Single-residue changes in a nanobody directed at a reactive intermediate/imine deaminase

The target is a reactive intermediate/imine deaminase (Tigr00004) from Lactobacillales.

Target sequence: MQNTIKAVGPYSAYRKSGNLIFISGQLPIDPNTNAIVSGNIEEQTEQSLKNLKELLEEQNLDMSAIVKTTVFLADIKDFNTVNEIYSGFFESPYPSRSAFQVAALPKGALIEIEAIAQGE

Starting nanobody (VHH), numbered sequentially rather than by an antibody scheme: ELQLVESGGGLVQAGGSLTVSCAASGFTIRLYIMGWSRQAPGKERELVAAIQYLGKTYYADTVKGRFTISRDNAKNTLYLQMNSLKPEDTAMYYCAKLLSIDEDNPIYWGQGTQVTVSG

Co-folded model of the target and the binder:
Amino acid sequence: MQNTIKAVGPYSAYRKSGNLIFISGQLPIDPNTNAIVSGNIEEQTEQSLKNLKELLEEQNLDMSAIVKTTVFLADIKDFNTVNEIYSGFFESPYPSRSAFQVAALPKGALIEIEAIAQGE
Amino acid sequence: ELQLVESGGGLVQAGGSLTVSCAASGFTIRLYIMGWSRQAPGKERELVAAIQYLGKTYYADTVKGRFTISRDNAKNTLYLQMNSLKPEDTAMYYCAKLLSIDEDNPIYWGQGTQVTVSG
Repeated sequence: MQNTIKAVGPYSAYRKSGNLIFISGQLPIDPNTNAIVSGNIEEQTEQSLKNLKELLEEQNLDMSAIVKTTVFLADIKDFNTVNEIYSGFFESPYPSRSAFQVAALPKGALIEIEAIAQGE
Repeated sequence: ELQLVESGGGLVQAGGSLTVSCAASGFTIRLYIMGWSRQAPGKERELVAAIQYLGKTYYADTVKGRFTISRDNAKNTLYLQMNSLKPEDTAMYYCAKLLSIDEDNPIYWGQGTQVTVSG
């Protein structure tokens, strides 16, 4: 059993269909502790994006393969901070994106990020 | 409160070298795109160099091969090493928190440090 990012429950961490890879929302879970990182929105945003990056690397891809992201926020007031950190993980051409506030996130997370990537 | 404090500017002869630095407080520079822009009197501000989370860098063509951006995450400090300086490099140099790596798109910048290249 690898200590990589894994789905917990009745869903896959990702599914491939054609040349697209549909990636489940990434909670800011530290893969070493299996818990939401203790910290503010900056630390949670970093962790969610790192989890996404590591999943892509397992597929021999990097963040440039992502064509769509959806950013779920516990509080829309965090959008600017999230956006500023997010921008450091991508470069032009950027993925298309939806970002919005939700009523709640699993495990009390402040952020969750899902993605669709294009494989080879 | 966010602060960016540049230092290390000064007068240097053409062909010389100079390092400017930027101490940041109120945020962790490692997590963001950081860069150096410069503005000479009467000219538009231009992005000179930038560095992003994973360490990828950008350099303007006019400084490529002569300037090196780096950061010390433990000190929360950004650096620009400037070698083979030319009079055309004379400008106010601003440390900036940026929204993109290859555009002069600052979210915030400091007061600047003057670099003057003579001869």

Nothing here has been measured in the laboratory: all structures and all effects on binding are computed predictions.

Design 1. The starting nanobody serves as the template, and the change is Leu99Lys in CDR3. Leu99 makes a backbone hydrogen bond to target Ser87. Taken alone, the Leu99Lys variant is predicted to bind less tightly than the template. It cannot be placed reliably on the target, so its contacts offer no explanation. Lysine has the same backbone groups as leucine, which suggests that the cost lies in exchanging a hydrophobic side chain for a charged one.

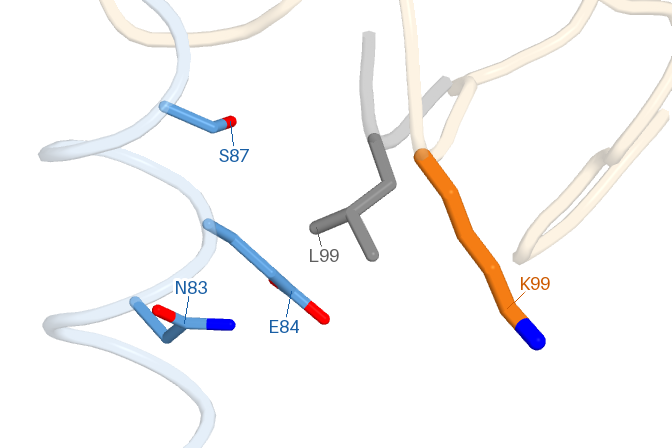
Leu99Lys with target Asn83, Glu84 and Ser87, showing the old side chain in gray, the new one in orange and target residues in blue. In every panel, a dashed line is a polar contact in that particular model; the text counts only contacts that most of the models share.

Design 2. Ile33Trp enlarges a CDR1 residue that rests against target Ser87 and Gly88. The sequence containing Ile33Trp is computed to bind more loosely. No dependable binding geometry emerges. A helix surface at a glycine allows a close approach, and the indole ring is probably too large for the space that isoleucine fills.

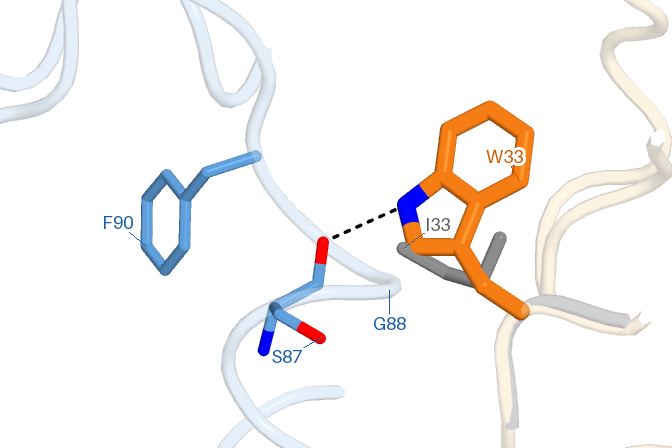
Ile33Trp with target Ser87, Gly88 and Phe90.

Design 3. Arg30Gly removes the CDR1 side chain that forms a salt bridge with target Glu46. The modelled complex is likely far looser than with the template, and the binder's position on the target becomes uncertain. Loss of the charge pair is a plausible cause, and glycine may also make the loop more flexible.

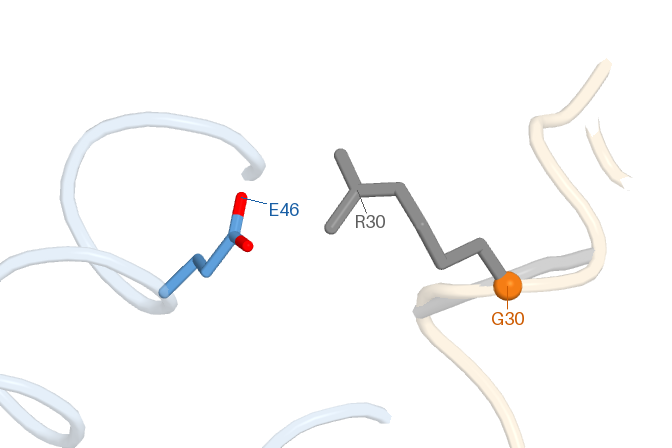
Arg30Gly, superposed on the template's pose, with target Glu46.

Design 4. Leu54Phe places an aromatic ring in CDR2, where leucine lies against target Lys53. In the prediction, the change seems to help binding, and this design becomes the template. Phe54 keeps the Lys53 contact and also reaches target Phe89. The larger, flat side chain probably covers more of the nonpolar surface offered by the lysine's methylene groups and the target's own ring.

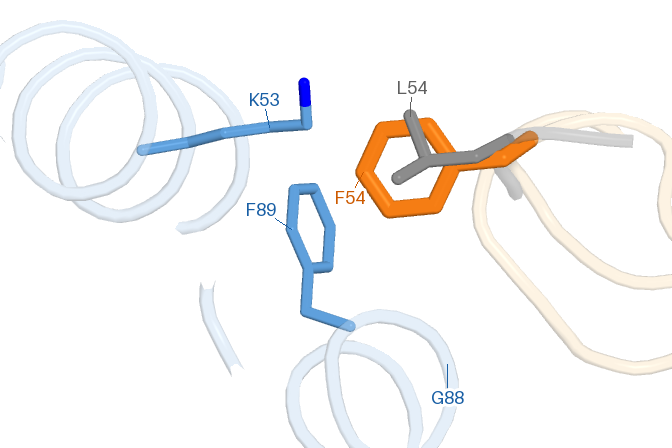
Leu54Phe with target Lys53, Gly88 and Phe89.

Design 5. Tyr53Asp replaces a CDR2 tyrosine that hydrogen-bonds to target Glu46 and packs against both Glu46 and Phe89. In this variant, the binder's predicted hold on the target is far weaker. No well-defined complex is obtained. Aspartate lacks the ring and would bring a negative charge near Glu46, so repulsion probably adds to the loss of packing.

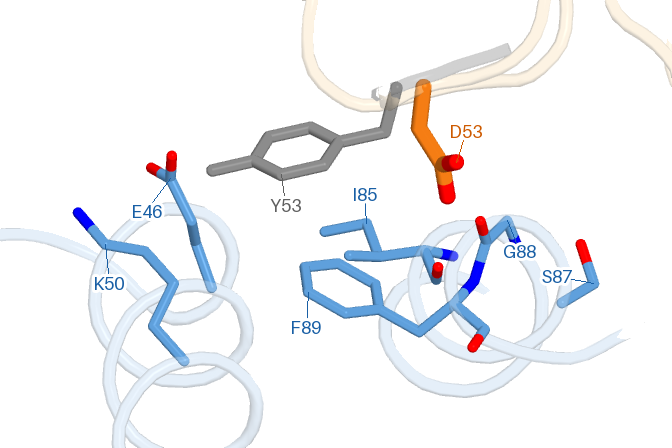
Tyr53Asp, superposed on the template's pose, with target residues including Glu46, Lys50 and Phe89.

Design 6. Thr28Ser removes a methyl group from a CDR1 residue that hydrogen-bonds to target Glu42 in the current template. Taken alone, the variant is expected to bind about as tightly as the template, which keeps Thr28. Ser28 makes no persistent contact with the target, suggesting that this hydrogen bond contributes little.

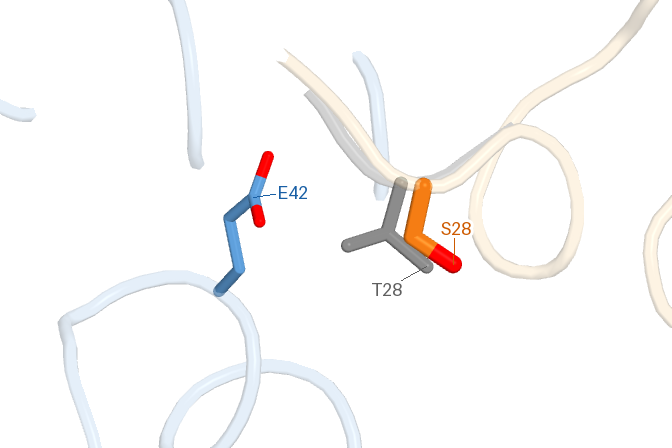
Thr28Ser with target Glu42.

Design 7. Tyr53Ala cuts back to a methyl group the side chain that engages target Glu46 and Phe89. The sequence containing Tyr53Ala is predicted to bind more loosely. Ala53 has no lasting contact with the target, and binder Thr28 loses its hydrogen bond to Glu42, while binder Phe54 gains contact with target Lys50. That gain apparently cannot make up for the missing ring and hydroxyl.

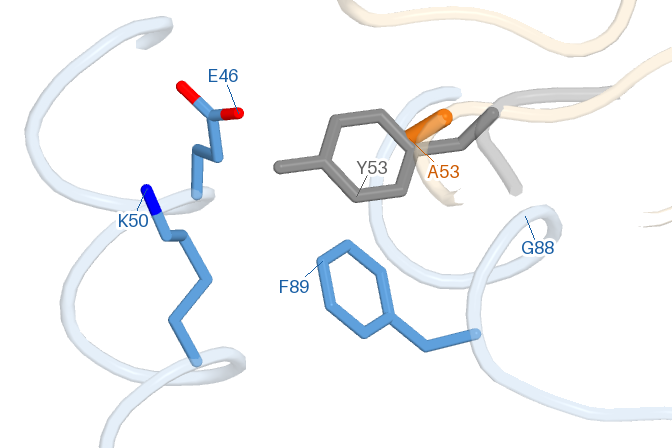
Tyr53Ala with target Glu46, Lys50, Gly88 and Phe89.

Design 8. Tyr53Asn puts a neutral amide in place of the same tyrosine, the partner of target Glu46 and Phe89. The computed complex is likely looser than with the template. Asn53 touches target Gly88 instead. Elsewhere, binder Gln52 hydrogen-bonds to the Gly88 backbone, binder Phe54 meets target Lys50, and the bond from binder Thr28 to Glu42 disappears. Asparagine is probably too short to span Glu46 and Phe89 as tyrosine does.

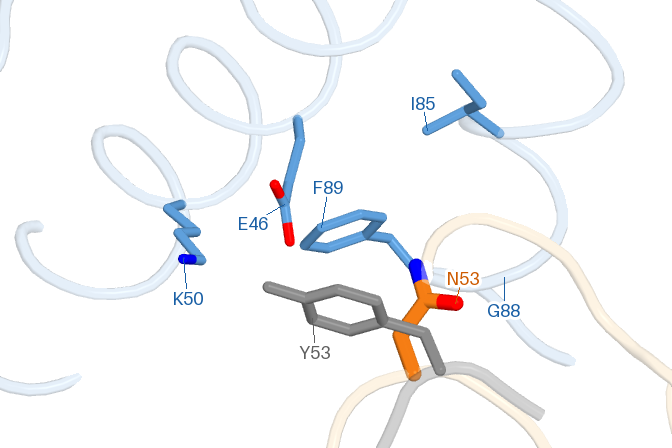
Tyr53Asn with target Glu46, Lys50, Ile85, Gly88 and Phe89.

Design 9. Gln52Asn shortens a CDR2 side chain that only grazes target Gly88. As modelled, the change seems to help binding, and it joins Leu54Phe in the template. Asn52 makes only marginal contact with target Gly88 and Glu91, so the contacts do not explain the gain. A shorter amide may fit more easily beside binder Tyr53 and Phe54, but this is conjecture.

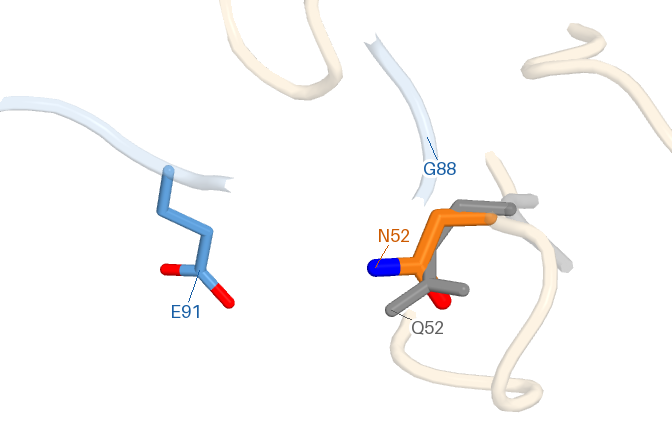
Gln52Asn with target Gly88 and Glu91.

Design 10. Phe27Asn introduces a polar side chain at a CDR1 position that lightly brushes target Glu42. The binder's predicted hold on the target is essentially unchanged, and the change is not carried forward. Asn27 hydrogen-bonds to Glu42, and binder Lys97 and Leu99 settle against target Glu84, but binder Tyr32 no longer packs against Glu42. These gains and the loss may roughly cancel.

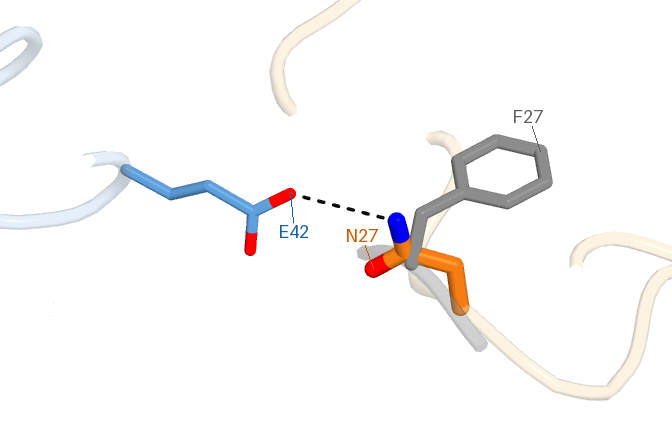
Phe27Asn with target Glu42.

Design 11. Ser100Arg lengthens a CDR3 residue that scarcely reaches target Tyr94. Taken alone, the variant is predicted to bind about as tightly as the template, so Ser100 stays. Arg100 lies against Tyr94, while binder Leu99 gains packing with target Glu84 and Ser87 and a backbone hydrogen bond to Ser87. The cost of ordering a long, flexible side chain may offset the added contact.

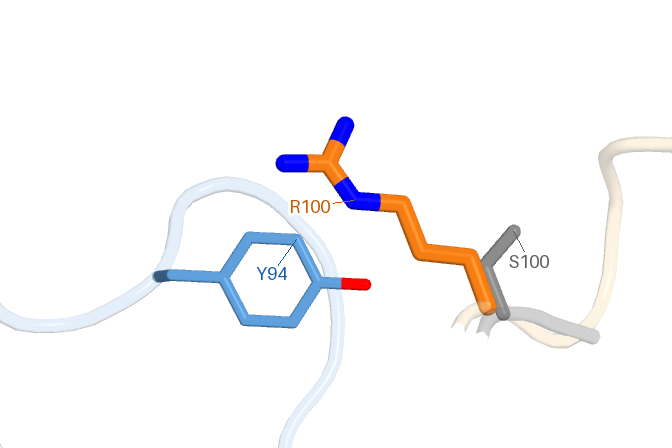
Ser100Arg with target Tyr94.

Design 12. Arg30Asn substitutes a short, neutral side chain for the arginine paired with target Glu46. The sequence containing Arg30Asn is computed to bind far more loosely. Asn30 finds no stable partner, and binder Phe54 touches target Met63, outside the usual site, which may reflect a shift in the binder's position. Since glycine and asparagine are both very costly here, the charge and reach of arginine probably matter more than loop flexibility.

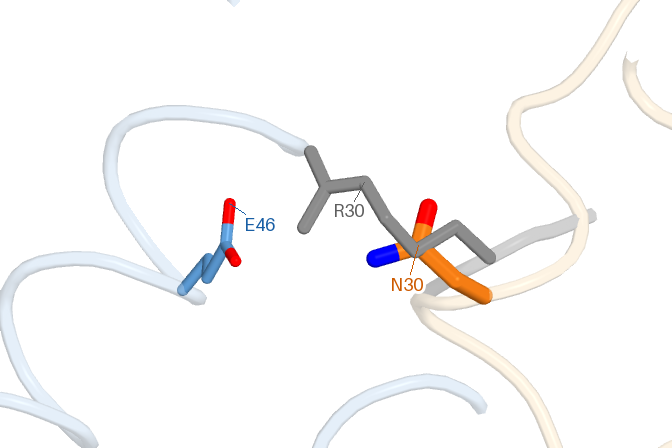
Arg30Asn with target Glu46.

Design 13. Ile107Thr introduces a hydroxyl at a CDR3 position where isoleucine packs against target Glu84. The modelled complex is likely tighter than with the template, and this design takes over that role. Thr107 retains the packing and adds a hydrogen bond to Glu84. Binder Leu99 also comes against Glu84, and binder Thr28 gains a backbone hydrogen bond to target Glu42. Threonine probably suits the site because it keeps a branched shape while giving the carboxylate a polar partner.

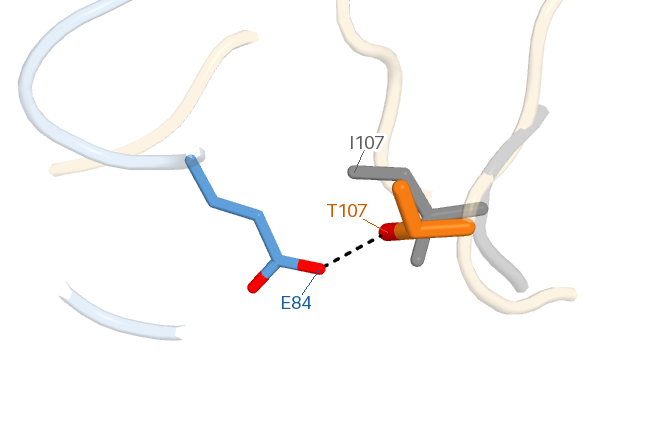
Ile107Thr with target Glu84.

Design 14. Ile101Met alters a CDR3 residue that has no consistent contact with the target. In the prediction, the change seems not to matter for binding, and it is not retained. Met101 likewise fails to engage the target, as would be expected of a position outside the interface.

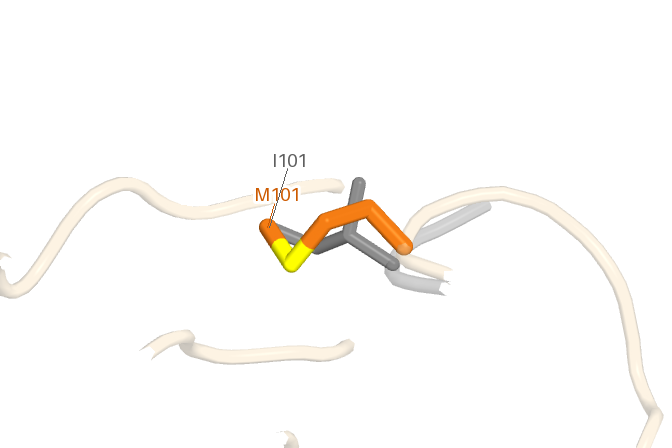
Ile101Met, with no target residue near enough to be drawn.

Design 15. Ser100Asp places a negative charge where serine makes glancing contact with target Tyr94. In this variant, the binder's computed hold on the target is weaker. Asp100 hydrogen-bonds to Tyr94, but binder Thr28 loses its backbone hydrogen bond to target Glu42. Because arginine is tolerated here, size is an unlikely cause. A carboxylate may instead be unfavorable near a target surface rich in glutamates.

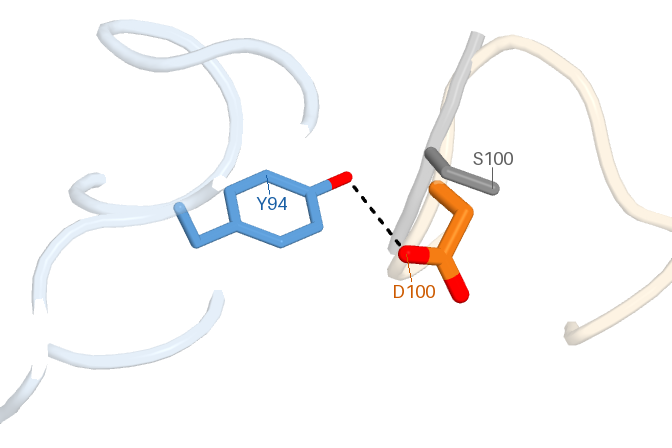
Ser100Asp with target Tyr94.

Design 16. Lys97Arg exchanges one basic residue for another in CDR3, where lysine forms a salt bridge with target Glu84. Taken alone, the variant is predicted to bind less tightly than the template. Arg97 preserves the salt bridge, but the backbone hydrogen bond between binder Thr28 and target Glu42 is lost. The bulkier guanidinium group may nudge the binder enough to disturb CDR1.

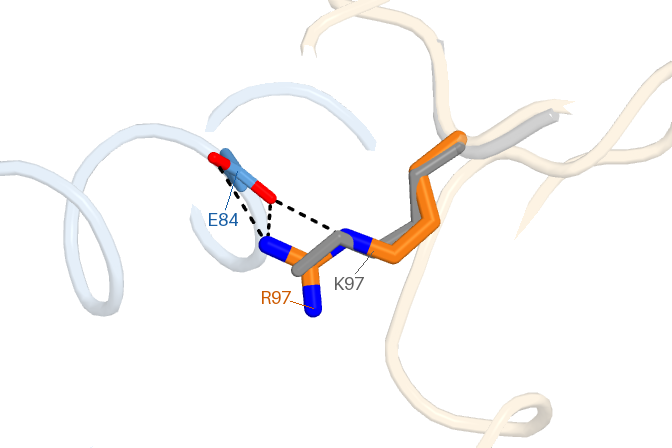
Lys97Arg with target Glu84.

Design 17. Leu31Gly deletes a CDR1 side chain that nestles among target Glu42, Glu46 and Ile85. The sequence containing Leu31Gly is expected to bind far more loosely. No trustworthy arrangement of the two proteins is found. Leucine probably acts as a hydrophobic anchor against Ile85 and the methylene groups of the glutamates, and glycine would leave that space empty.

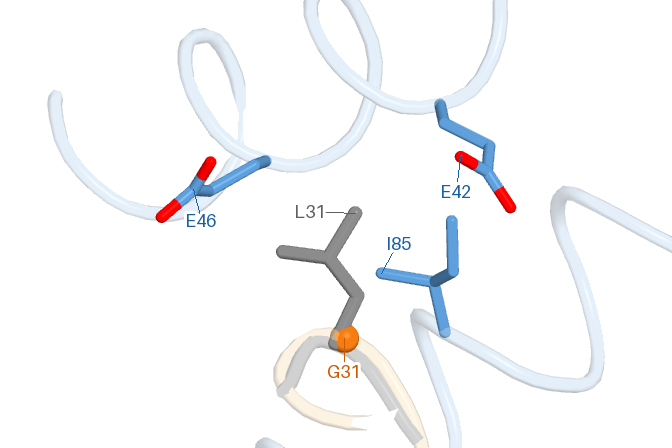
Leu31Gly, superposed on the template's pose, with target Glu42, Glu46 and Ile85.

Design 18. Leu31Gln replaces the leucine that contacts target Glu42, Glu46 and Ile85 with a polar residue of similar size. The predicted complex is likely far looser than with the template, and its geometry is again unresolved. Together with the glycine result, this suggests that bulk alone is insufficient and that the site needs leucine's nonpolar character or branched shape.

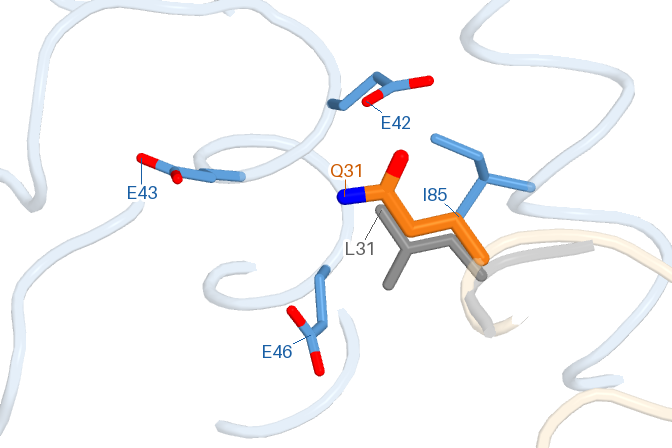
Leu31Gln, superposed on the template's pose, with target Glu42, Glu43, Glu46 and Ile85.

The best design overall is design 13, which carries Gln52Asn, Leu54Phe and Ile107Thr. It is predicted to bind far better than the starting nanobody, although confidence in its modelled interface is only moderate.

Final sequence: ELQLVESGGGLVQAGGSLTVSCAASGFTIRLYIMGWSRQAPGKERELVAAINYFGKTYYADTVKGRFTISRDNAKNTLYLQMNSLKPEDTAMYYCAKLLSIDEDNPTYWGQGTQVTVSG

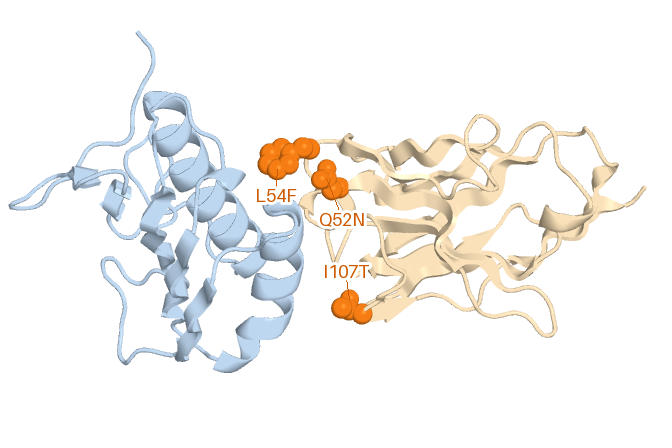
The whole final complex, with the target in pale blue, the binder in pale orange and the side chains that differ from the start as orange spheres.

The target presents a largely helical, acidic surface, with Glu42, Glu46, Glu84 and Glu91 alongside nonpolar Ile85 and Phe89. The predictions favor a binder that pairs with these carboxylates while covering the nonpolar surface. Binder positions 30, 31 and 53, all of which contact target Glu46, appear to carry most of the interface. Among the residues tried, they call for a long cationic arginine at 30, a hydrophobic leucine at 31 and, at 53, a tyrosine that both packs and hydrogen-bonds.

Around this core, the predictions favor an aromatic ring at binder position 54 to reach target Lys53 and Phe89, a short amide at 52, and isoleucine over tryptophan at 33. Target Glu84 is best served by lysine at binder position 97 and threonine at 107, with leucine kept at 99. Binder Tyr32, against target Glu42, Glu84 and Ile85, and binder Lys56, paired with target Glu91, also belong to the interface, although no design tests them. Binder positions 27, 28 and 101 tolerate the changes tried without evident benefit.

The predictions disfavor acidic residues at binder positions 53 and 100, shorter side chains at 30, 31 or 53, and a polar replacement for Leu31. They also caution against judging a change by its local contact alone, since both a new hydrogen bond at 100 and a preserved salt bridge at 97 accompany weaker computed binding.